Scientist: The target is a redoxin domain-containing protein from Actinomycetota: MLQPGDRIPDAQVWTAPREPPVTLVEALVGADLTLLCFYPFDWSRTCTNEVFLLRDRRSDLERVGIRPVAISRDSPWSHEAWAMTLGVDDVPLLSDWSGEATRGFGVARELYGMAGVPDRCAFLIAGDTVRASWYLGSELPDIDAVIAAASSLSP

The starting binder is: SLEEIADEIFRGYGPEDRPFAVRHIMHVLKFEGASPAEVRRILEAVAEKNGVSAEELERILKIVAQI

Structure prediction before any mutation:
């Protein structure tokens, strides 16, 4: 699992169906800080609650310069359908379709005989550098702790 | 078409990650209103097109059913 001070991998991610992939760094452009949340699967209860949490706390995060972004290995087609089903359009879902980011962040685990499943982990990222990281397991991100970590990073 | 979408999803994964692909195809097709029979037909067609045997597809479906 990447640690504070580590660079994020030059991984390709998909943002929409039938669009070419972009690098992860390019996908994160436009925010001072990104809270990148890895999750195992679209269409699960815990992952649904995580996306709702990010939506519900989005304004609090933005107040301190943090953009929440979720990432899984689901395709952009699954992300599109799932986001429409949930009624969520303001939390970006990045597709690590190839598994490059999951492997490069060191968050892959084996589950149900599937290799390369993203474990639930969160990263606070500035540019291409990890500033904080959390292993979450079955828990959701502690948004207050994330905001506190961002505040301690000093301008 | 639904088959084209399913094929794009499937081709986006490597061989070791095919249970991801199959699970996602099943959810996307159901969201689009496909019947269970149509879902199965599409999975079989996409698997065959991509060199996945019927035996391997059945093994993958058993894995997906555990989720």
């Amino acid at each position: 699992m990447l640690q504070p001070g580590d660079r994020i991998p030059d991984a390709q991610v998909w943002t929409a169906p039938r669009e070419p992939p972009v690098t992860l760094v390019e996908a994160l452009v436009g925010a001072d800080l990104t809270l990148l949340c890895f999750y195992p699967f679209d269409w699960s209860r815990t992952c649904t609650n995580e996306v709702f949490l990010l939506r519900d706390r989005r304004s609090d995060l933005e107040r301190v310069g943090i953009r929440p972004v979720a990432i899984s290995r689901d395709s952009p087609w699954s992300h599109e359908a799932w986001a429409m089903t949930l009624g969520v359009d303001d939390v970006p879902l990045l597709s690590d379709w190839s598994g490059e980011a999951t492997r490069g962040f060191g968050v892959a685990r084996e589950l149900y005989g599937m290799a390369g499943v993203p474990d639930r982990c969160a990263f606070l990222i500035a540019g291409d550098t990890v500033r904080a990281s959390w292993y979450l397991g079955s828990e959701l991100p502690d948004i207050d702790a994330v905001i506190a970590a961002a505040s301690s990073l000093s301008p | 078409s639904l088959e084209e979408i399913a094929d794009e999803i499937f081709r986006g994964y490597g061989p070791e990650d095919r249970p991801f692909a199959v699970r996602h195809i099943m959810h996307v097709l159901k969201f689009e209103g496909a019947s269970p029979a149509e879902v199965r037909r599409i999975l079989e067609a996409v698997a065959e097109k991509n060199g996945v045997s019927a035996e391997e597809l059945e093994r993958i479906l058993k894995i997906v059913a555990q989720i």

All structures and binding effects here are computer predictions, not measurements.

Scientist: What does p.Arg23Lys + p.Ile63Phe do to the binder?

Colleague: Predicted affinity falls. In the parent, Arg23 lies against target Phe41 and hydrogen-bonds to the target's Asp42 backbone, while Ile63 grazes target Tyr112 and Met114. The candidate has no reliable pose. Lysine may miss that bond, or phenylalanine may be too bulky.

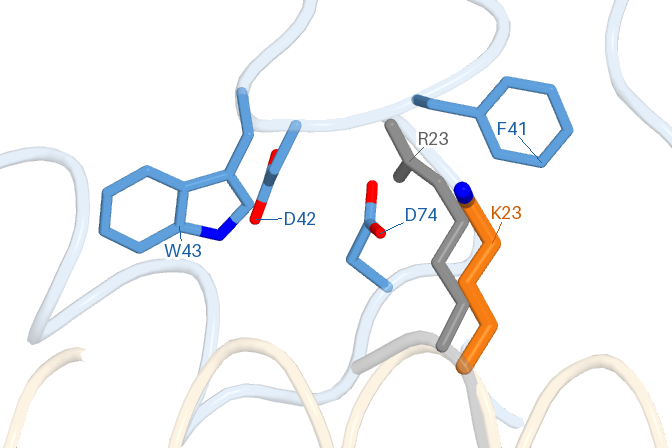
The p.Arg23Lys swap near target Phe41, Asp42 and Trp43, with the old side chain gray, the new one orange and target residues blue. Throughout, dashed lines are the polar contacts of just the one model drawn; some don't hold up in repeat predictions, and the text doesn't count them.

Scientist: And p.Phe31Asn?

Colleague: This is expected to be a weaker binder. Phe31, on the second helix, covers target Ala81 and Met84. Small, polar asparagine probably suits that greasy patch poorly, and the docking becomes uncertain.

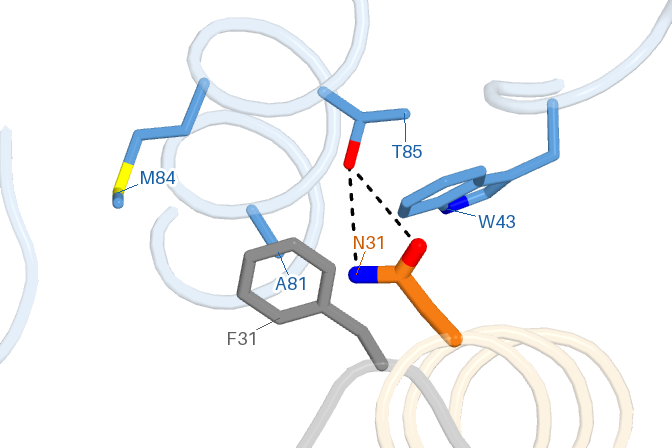
The p.Phe31Asn swap beside target Ala81 and Met84.

Scientist: What about p.Gln66Asp?

Colleague: Predicted affinity is essentially unchanged, so the parent stays. Gln66, in the last helix, rests on target Tyr112, which the shorter aspartate only brushes. That contact seems to matter little.

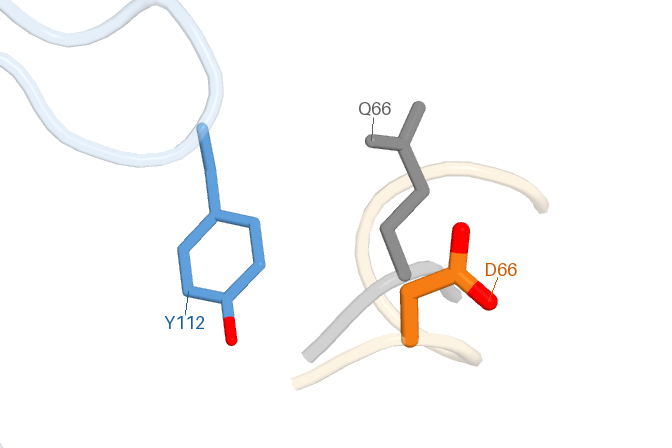
The p.Gln66Asp swap beside target Tyr112.

Scientist: How does p.Gly12Ser + p.Phe20Glu fare?

Colleague: The modelled interface deteriorates, leaving no clear pose. Gly12 only skims target Trp97, but Phe20 sits against target Phe41, Arg73 and Val117. A charge in that largely nonpolar site is a plausible cause, though the swaps aren't separated.

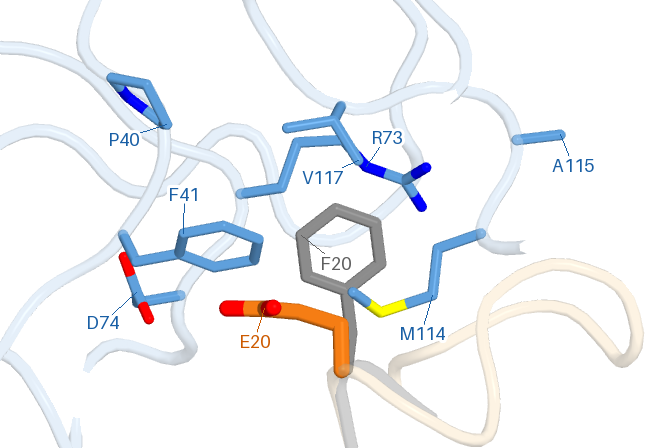
The p.Phe20Glu swap, overlaid on the parent's pose, near target Phe41, Arg73 and Val117.

Scientist: Next is p.His27Lys + p.Ala37Glu.

Colleague: Predicted affinity rises, and this becomes the parent. Like histidine, Lys27 leans on target Trp43, where a long, positively charged side chain could suit the aromatic face. Position 37, in the third helix, has no lasting target contact either way. The contacts don't establish which swap helps.

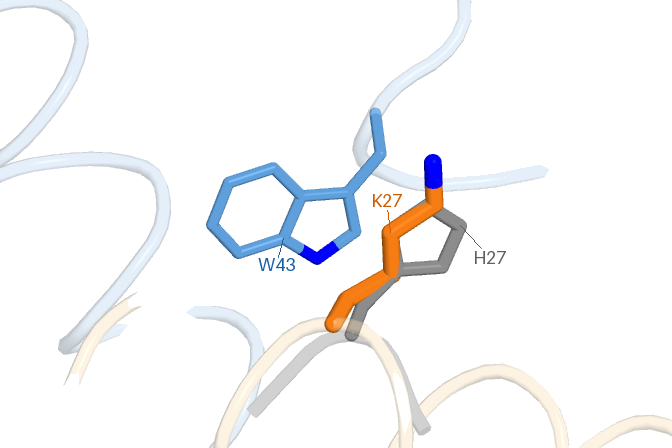
The p.His27Lys swap beside target Trp43.

Scientist: What happens with p.Glu4Asp?

Colleague: The modelled interface holds steady, and the swap isn't kept. Both acids, on the first helix, make only glancing contact with target Arg18.

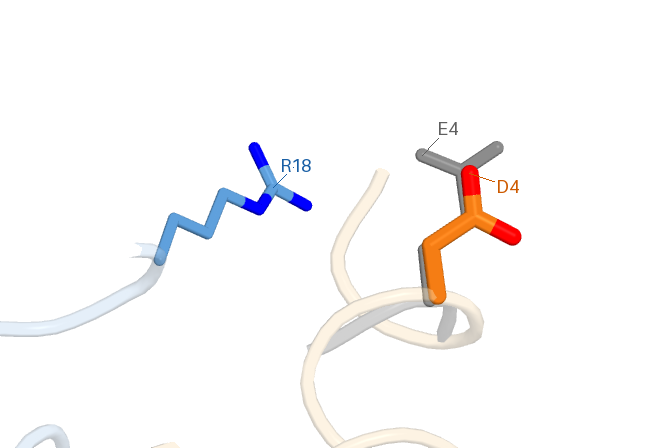
The p.Glu4Asp swap near target Arg18.

Scientist: And p.Phe31Met + p.Ile67Val?

Colleague: Predicted affinity falls sharply, and no pose is convincing. The parent has Phe31 on target Ala81 and Met84, and terminal Ile67 on target Phe41 and Tyr112. Both replacements are hydrophobic, so shape may matter, and both candidates lacking the ring at 31 lose ground.

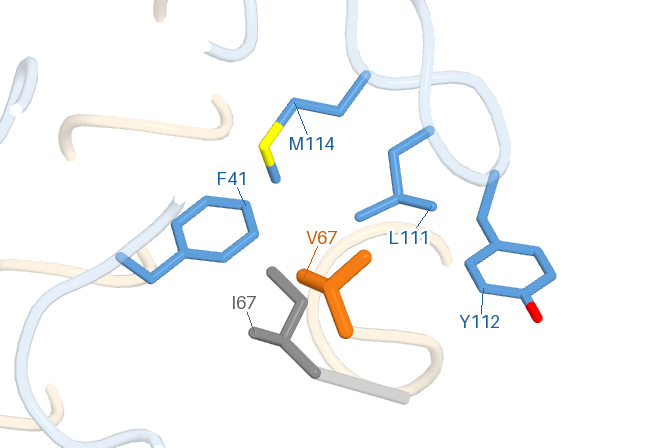
The p.Ile67Val swap near target Phe41, Tyr112 and Met114.

Scientist: What comes of p.Ile5Ser + p.Ile67Arg?

Colleague: It is expected to be a much weaker binder, with no dependable placement. Serine would strip away much of Ile5's nonpolar contact with target Trp77, while arginine brings bulk and charge toward target Phe41 and Tyr112. Either could be responsible.

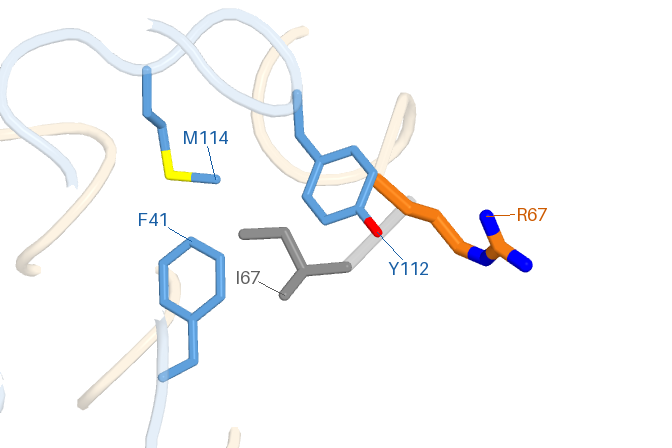
The p.Ile67Arg swap near target Phe41, Tyr112 and Met114.

Scientist: How about p.Pro19Met + p.Lys27Met?

Colleague: The modelled interface deteriorates. Pro19 touches target Met114 and may help set the start of the second helix, while Lys27 meets target Trp43. Proline's rigidity and lysine's charge go together, and without a trustworthy pose I can't apportion the loss.

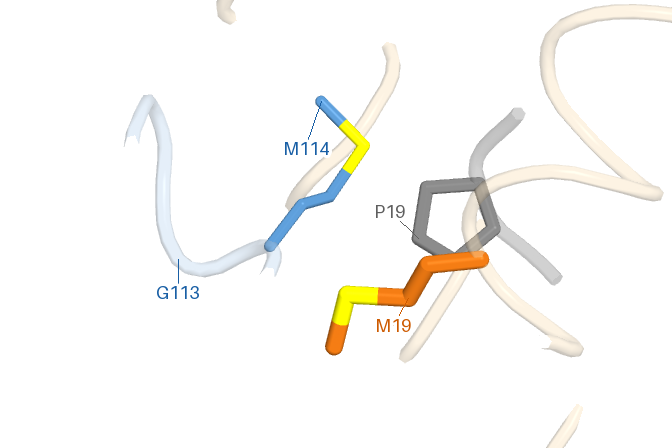
The p.Pro19Met swap beside target Gly113 and Met114.

Scientist: Then p.Glu8Ser + p.Phe20Ile?

Colleague: Predicted affinity falls, and the arrangement is unresolved. The parent's Glu8 forms a salt bridge with target Arg18 and hydrogen-bonds to target Trp77, and serine is probably too short for either. Isoleucine, branched near the backbone, may also fit poorly where Phe20 meets target Phe41, Arg73, Met114 and Val117.

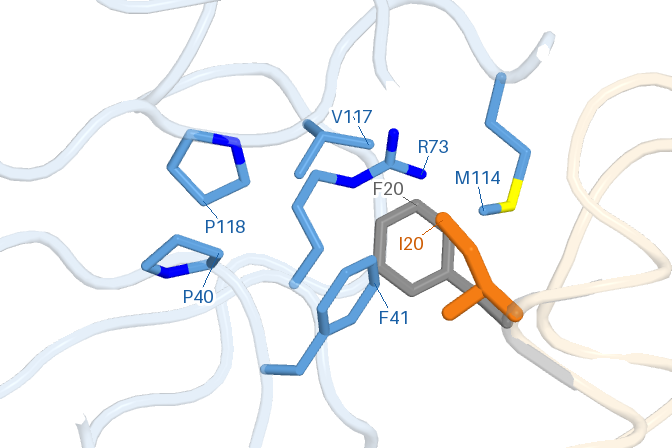
The p.Phe20Ile swap among target Phe41, Arg73, Met114 and Val117.

Scientist: What does p.Asp17Lys do?

Colleague: The modelled interface deteriorates badly, with no settled pose. Asp17, in the loop before the second helix, forms a salt bridge with target Arg73. Lysine presumably turns attraction into repulsion.

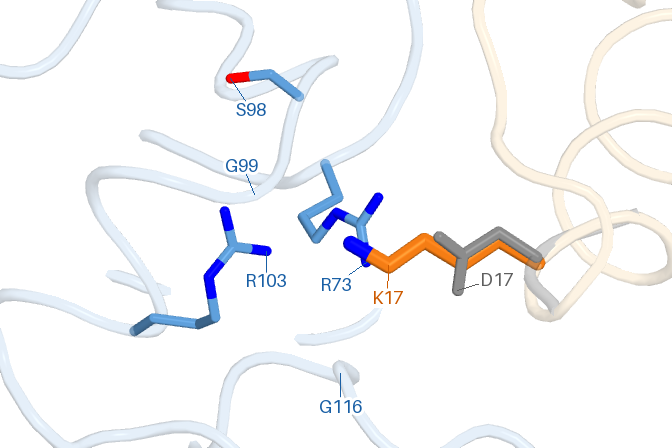
The p.Asp17Lys swap, overlaid on the parent's pose, near target Arg73.

Scientist: And p.Asp17Thr + p.Phe20Leu?

Colleague: This is expected to be a stronger binder, and both swaps carry forward. Thr17 gives up the salt bridge and only brushes target Arg73, Met114 and Ala115, suggesting that lysine's problem is its charge or length. Leu20 keeps target Phe41 and Arg73 but loses Met114 and Val117. Binder Arg23 leaves target Phe41 and gains a hydrogen bond to the target's Trp43 backbone. These shifts don't clearly explain the gain.

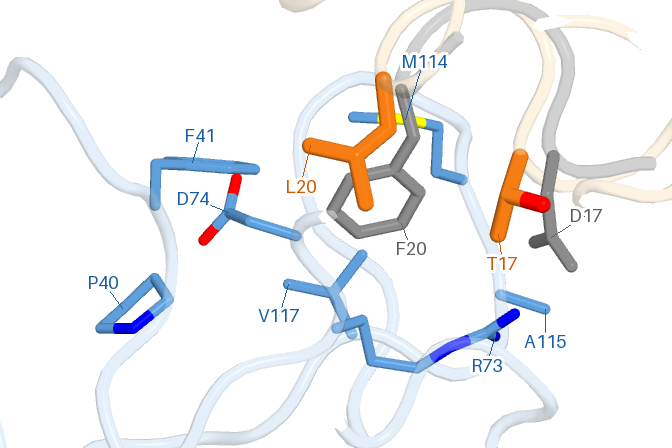
The p.Asp17Thr + p.Phe20Leu swaps near target Phe41, Arg73, Met114 and Val117.

Scientist: What about p.Glu8Ala + p.Leu20Gln?

Colleague: Predicted affinity falls steeply, and the binder finds no definite position. Alanine cannot make Glu8's hydrogen bond to target Trp77, and glutamine puts a polar amide where Leu20 meets target Phe41 and Arg73. Both changes could hurt.

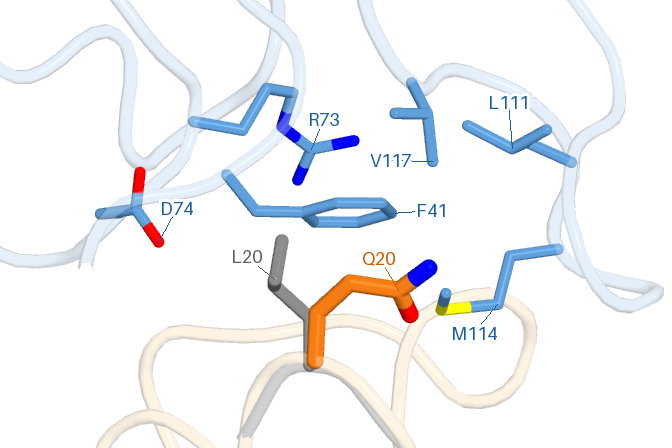
The p.Leu20Gln swap, overlaid on the parent's pose, near target Phe41 and Arg73.

Scientist: How does p.Leu20Thr + p.Ile67Leu turn out?

Colleague: It is expected to be a far weaker binder, and its docking is unclear. Short, polar threonine may not replace Leu20 against target Phe41 and Arg73. Leucine at 67 looks milder, but could still disturb the contact with target Phe41 and Tyr112.

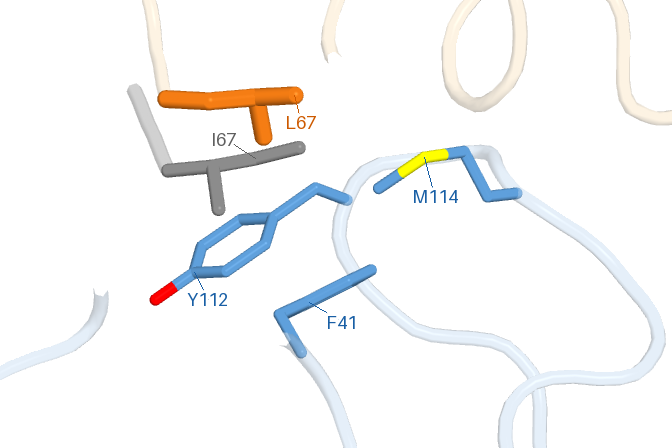
The p.Ile67Leu swap near target Phe41, Tyr112 and Met114.

Scientist: And p.Val28Pro + p.Ile67Met?

Colleague: The modelled interface deteriorates severely, and no credible pose emerges. Val28 rests on target Trp77 and Ser78 from within the second helix, which proline would probably distort. Methionine also replaces Ile67 by target Phe41 and Tyr112, so proline isn't the only suspect.

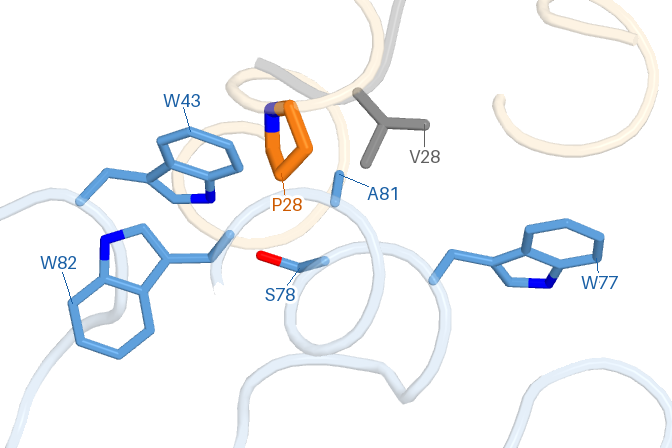
The p.Val28Pro swap, overlaid on the parent's pose, near target Trp77 and Ser78.

Scientist: What happens with p.His24Thr?

Colleague: Predicted affinity rises markedly, giving a new parent. His24, on the second helix, hydrogen-bonds to target Asp74 and touches target Ser78, whereas threonine keeps only Ser78. Binder Tyr13 now also rests on target Ser75, and binder Arg23 loses its bond to target Trp43. Lost hydrogen bonds don't explain a gain, but perhaps the rigid histidine ring fits awkwardly here.

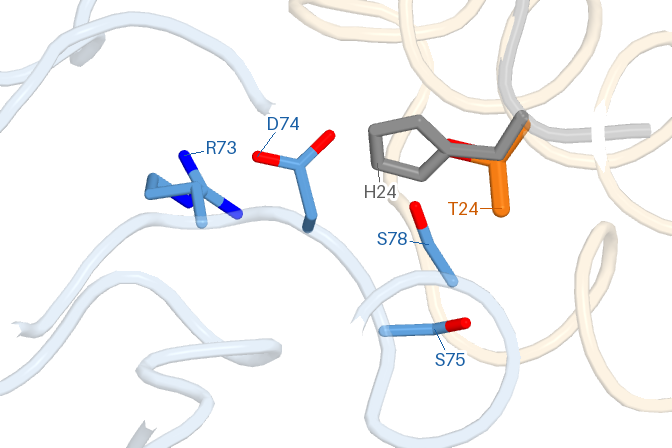
The p.His24Thr swap near target Asp74, Ser75 and Ser78.

Scientist: And p.Thr24Gln + p.Ile67Thr?

Colleague: The modelled interface improves, and both swaps are kept. Flexible Gln24 retains target Ser78, reaches Asp74 and hydrogen-bonds to both the backbone and side chain of Ser75, which plausibly suits this polar patch. Thr67 trades target Phe41 and Tyr112 for Met114. Binder Arg23 picks up target Phe41, Met114 and the Trp43 backbone bond, while binder Tyr13, Leu20 and Val28 lose packing against target Ser75, Phe41 and Trp77, respectively. Neither swap can take sole credit.

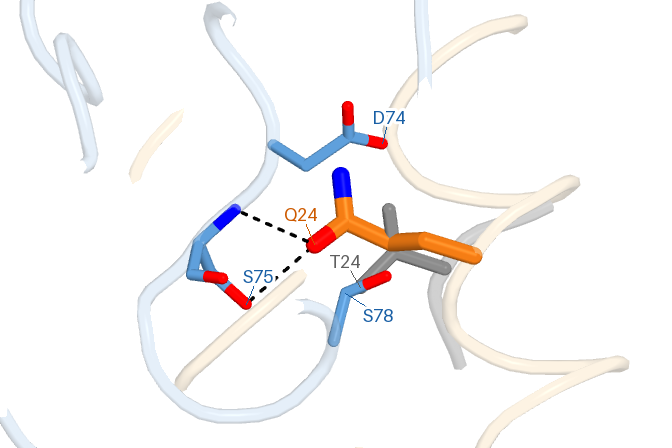
The p.Thr24Gln swap beside target Asp74, Ser75 and Ser78.

Scientist: Which design is best overall?

Colleague: That last candidate, which has a confidently modelled interface and is expected to be a much stronger binder than the start. It carries p.Asp17Thr + p.Phe20Leu + p.His24Gln + p.His27Lys + p.Ala37Glu + p.Ile67Thr: SLEEIADEIFRGYGPETRPLAVRQIMKVLKFEGASPEEVRRILEAVAEKNGVSAEELERILKIVAQT

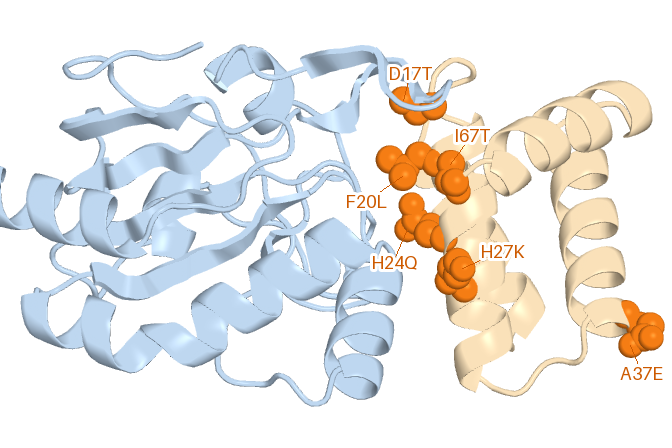
The final complex, with the target pale blue, the binder pale orange and side chains that differ from the start as orange spheres.

Scientist: So what does this target want from a binder?

Colleague: The predictions favor a first helix that covers target Trp77 with nonpolar Ile5 and Ile9, while Glu8 reaches target Arg18 and Trp77. In the following loop, binder Tyr13 hydrogen-bonds to the target backbone at Arg73 and Ser75.

Along the second helix, they favor Pro19 on target Met114, leucine at 20 against target Arg73, and Arg23 bonding to the target's Asp42 and Trp43 backbone. Position 24 does better with threonine or glutamine than histidine, with glutamine bonding to target Ser75. Further along come lysine at 27 on target Trp43, Val28 on target Ser78, and an aromatic ring at 31 over target Ala81 and Met84. Binder positions 4 and 66 tolerate aspartate, and 67 need not be hydrophobic.

The clearest things to avoid are lysine at 17, near target Arg73, and asparagine at 31. Polar residues or isoleucine at 20, short side chains at 5 or 8, and proline at 28 also look unfavorable, though each appears only alongside another swap.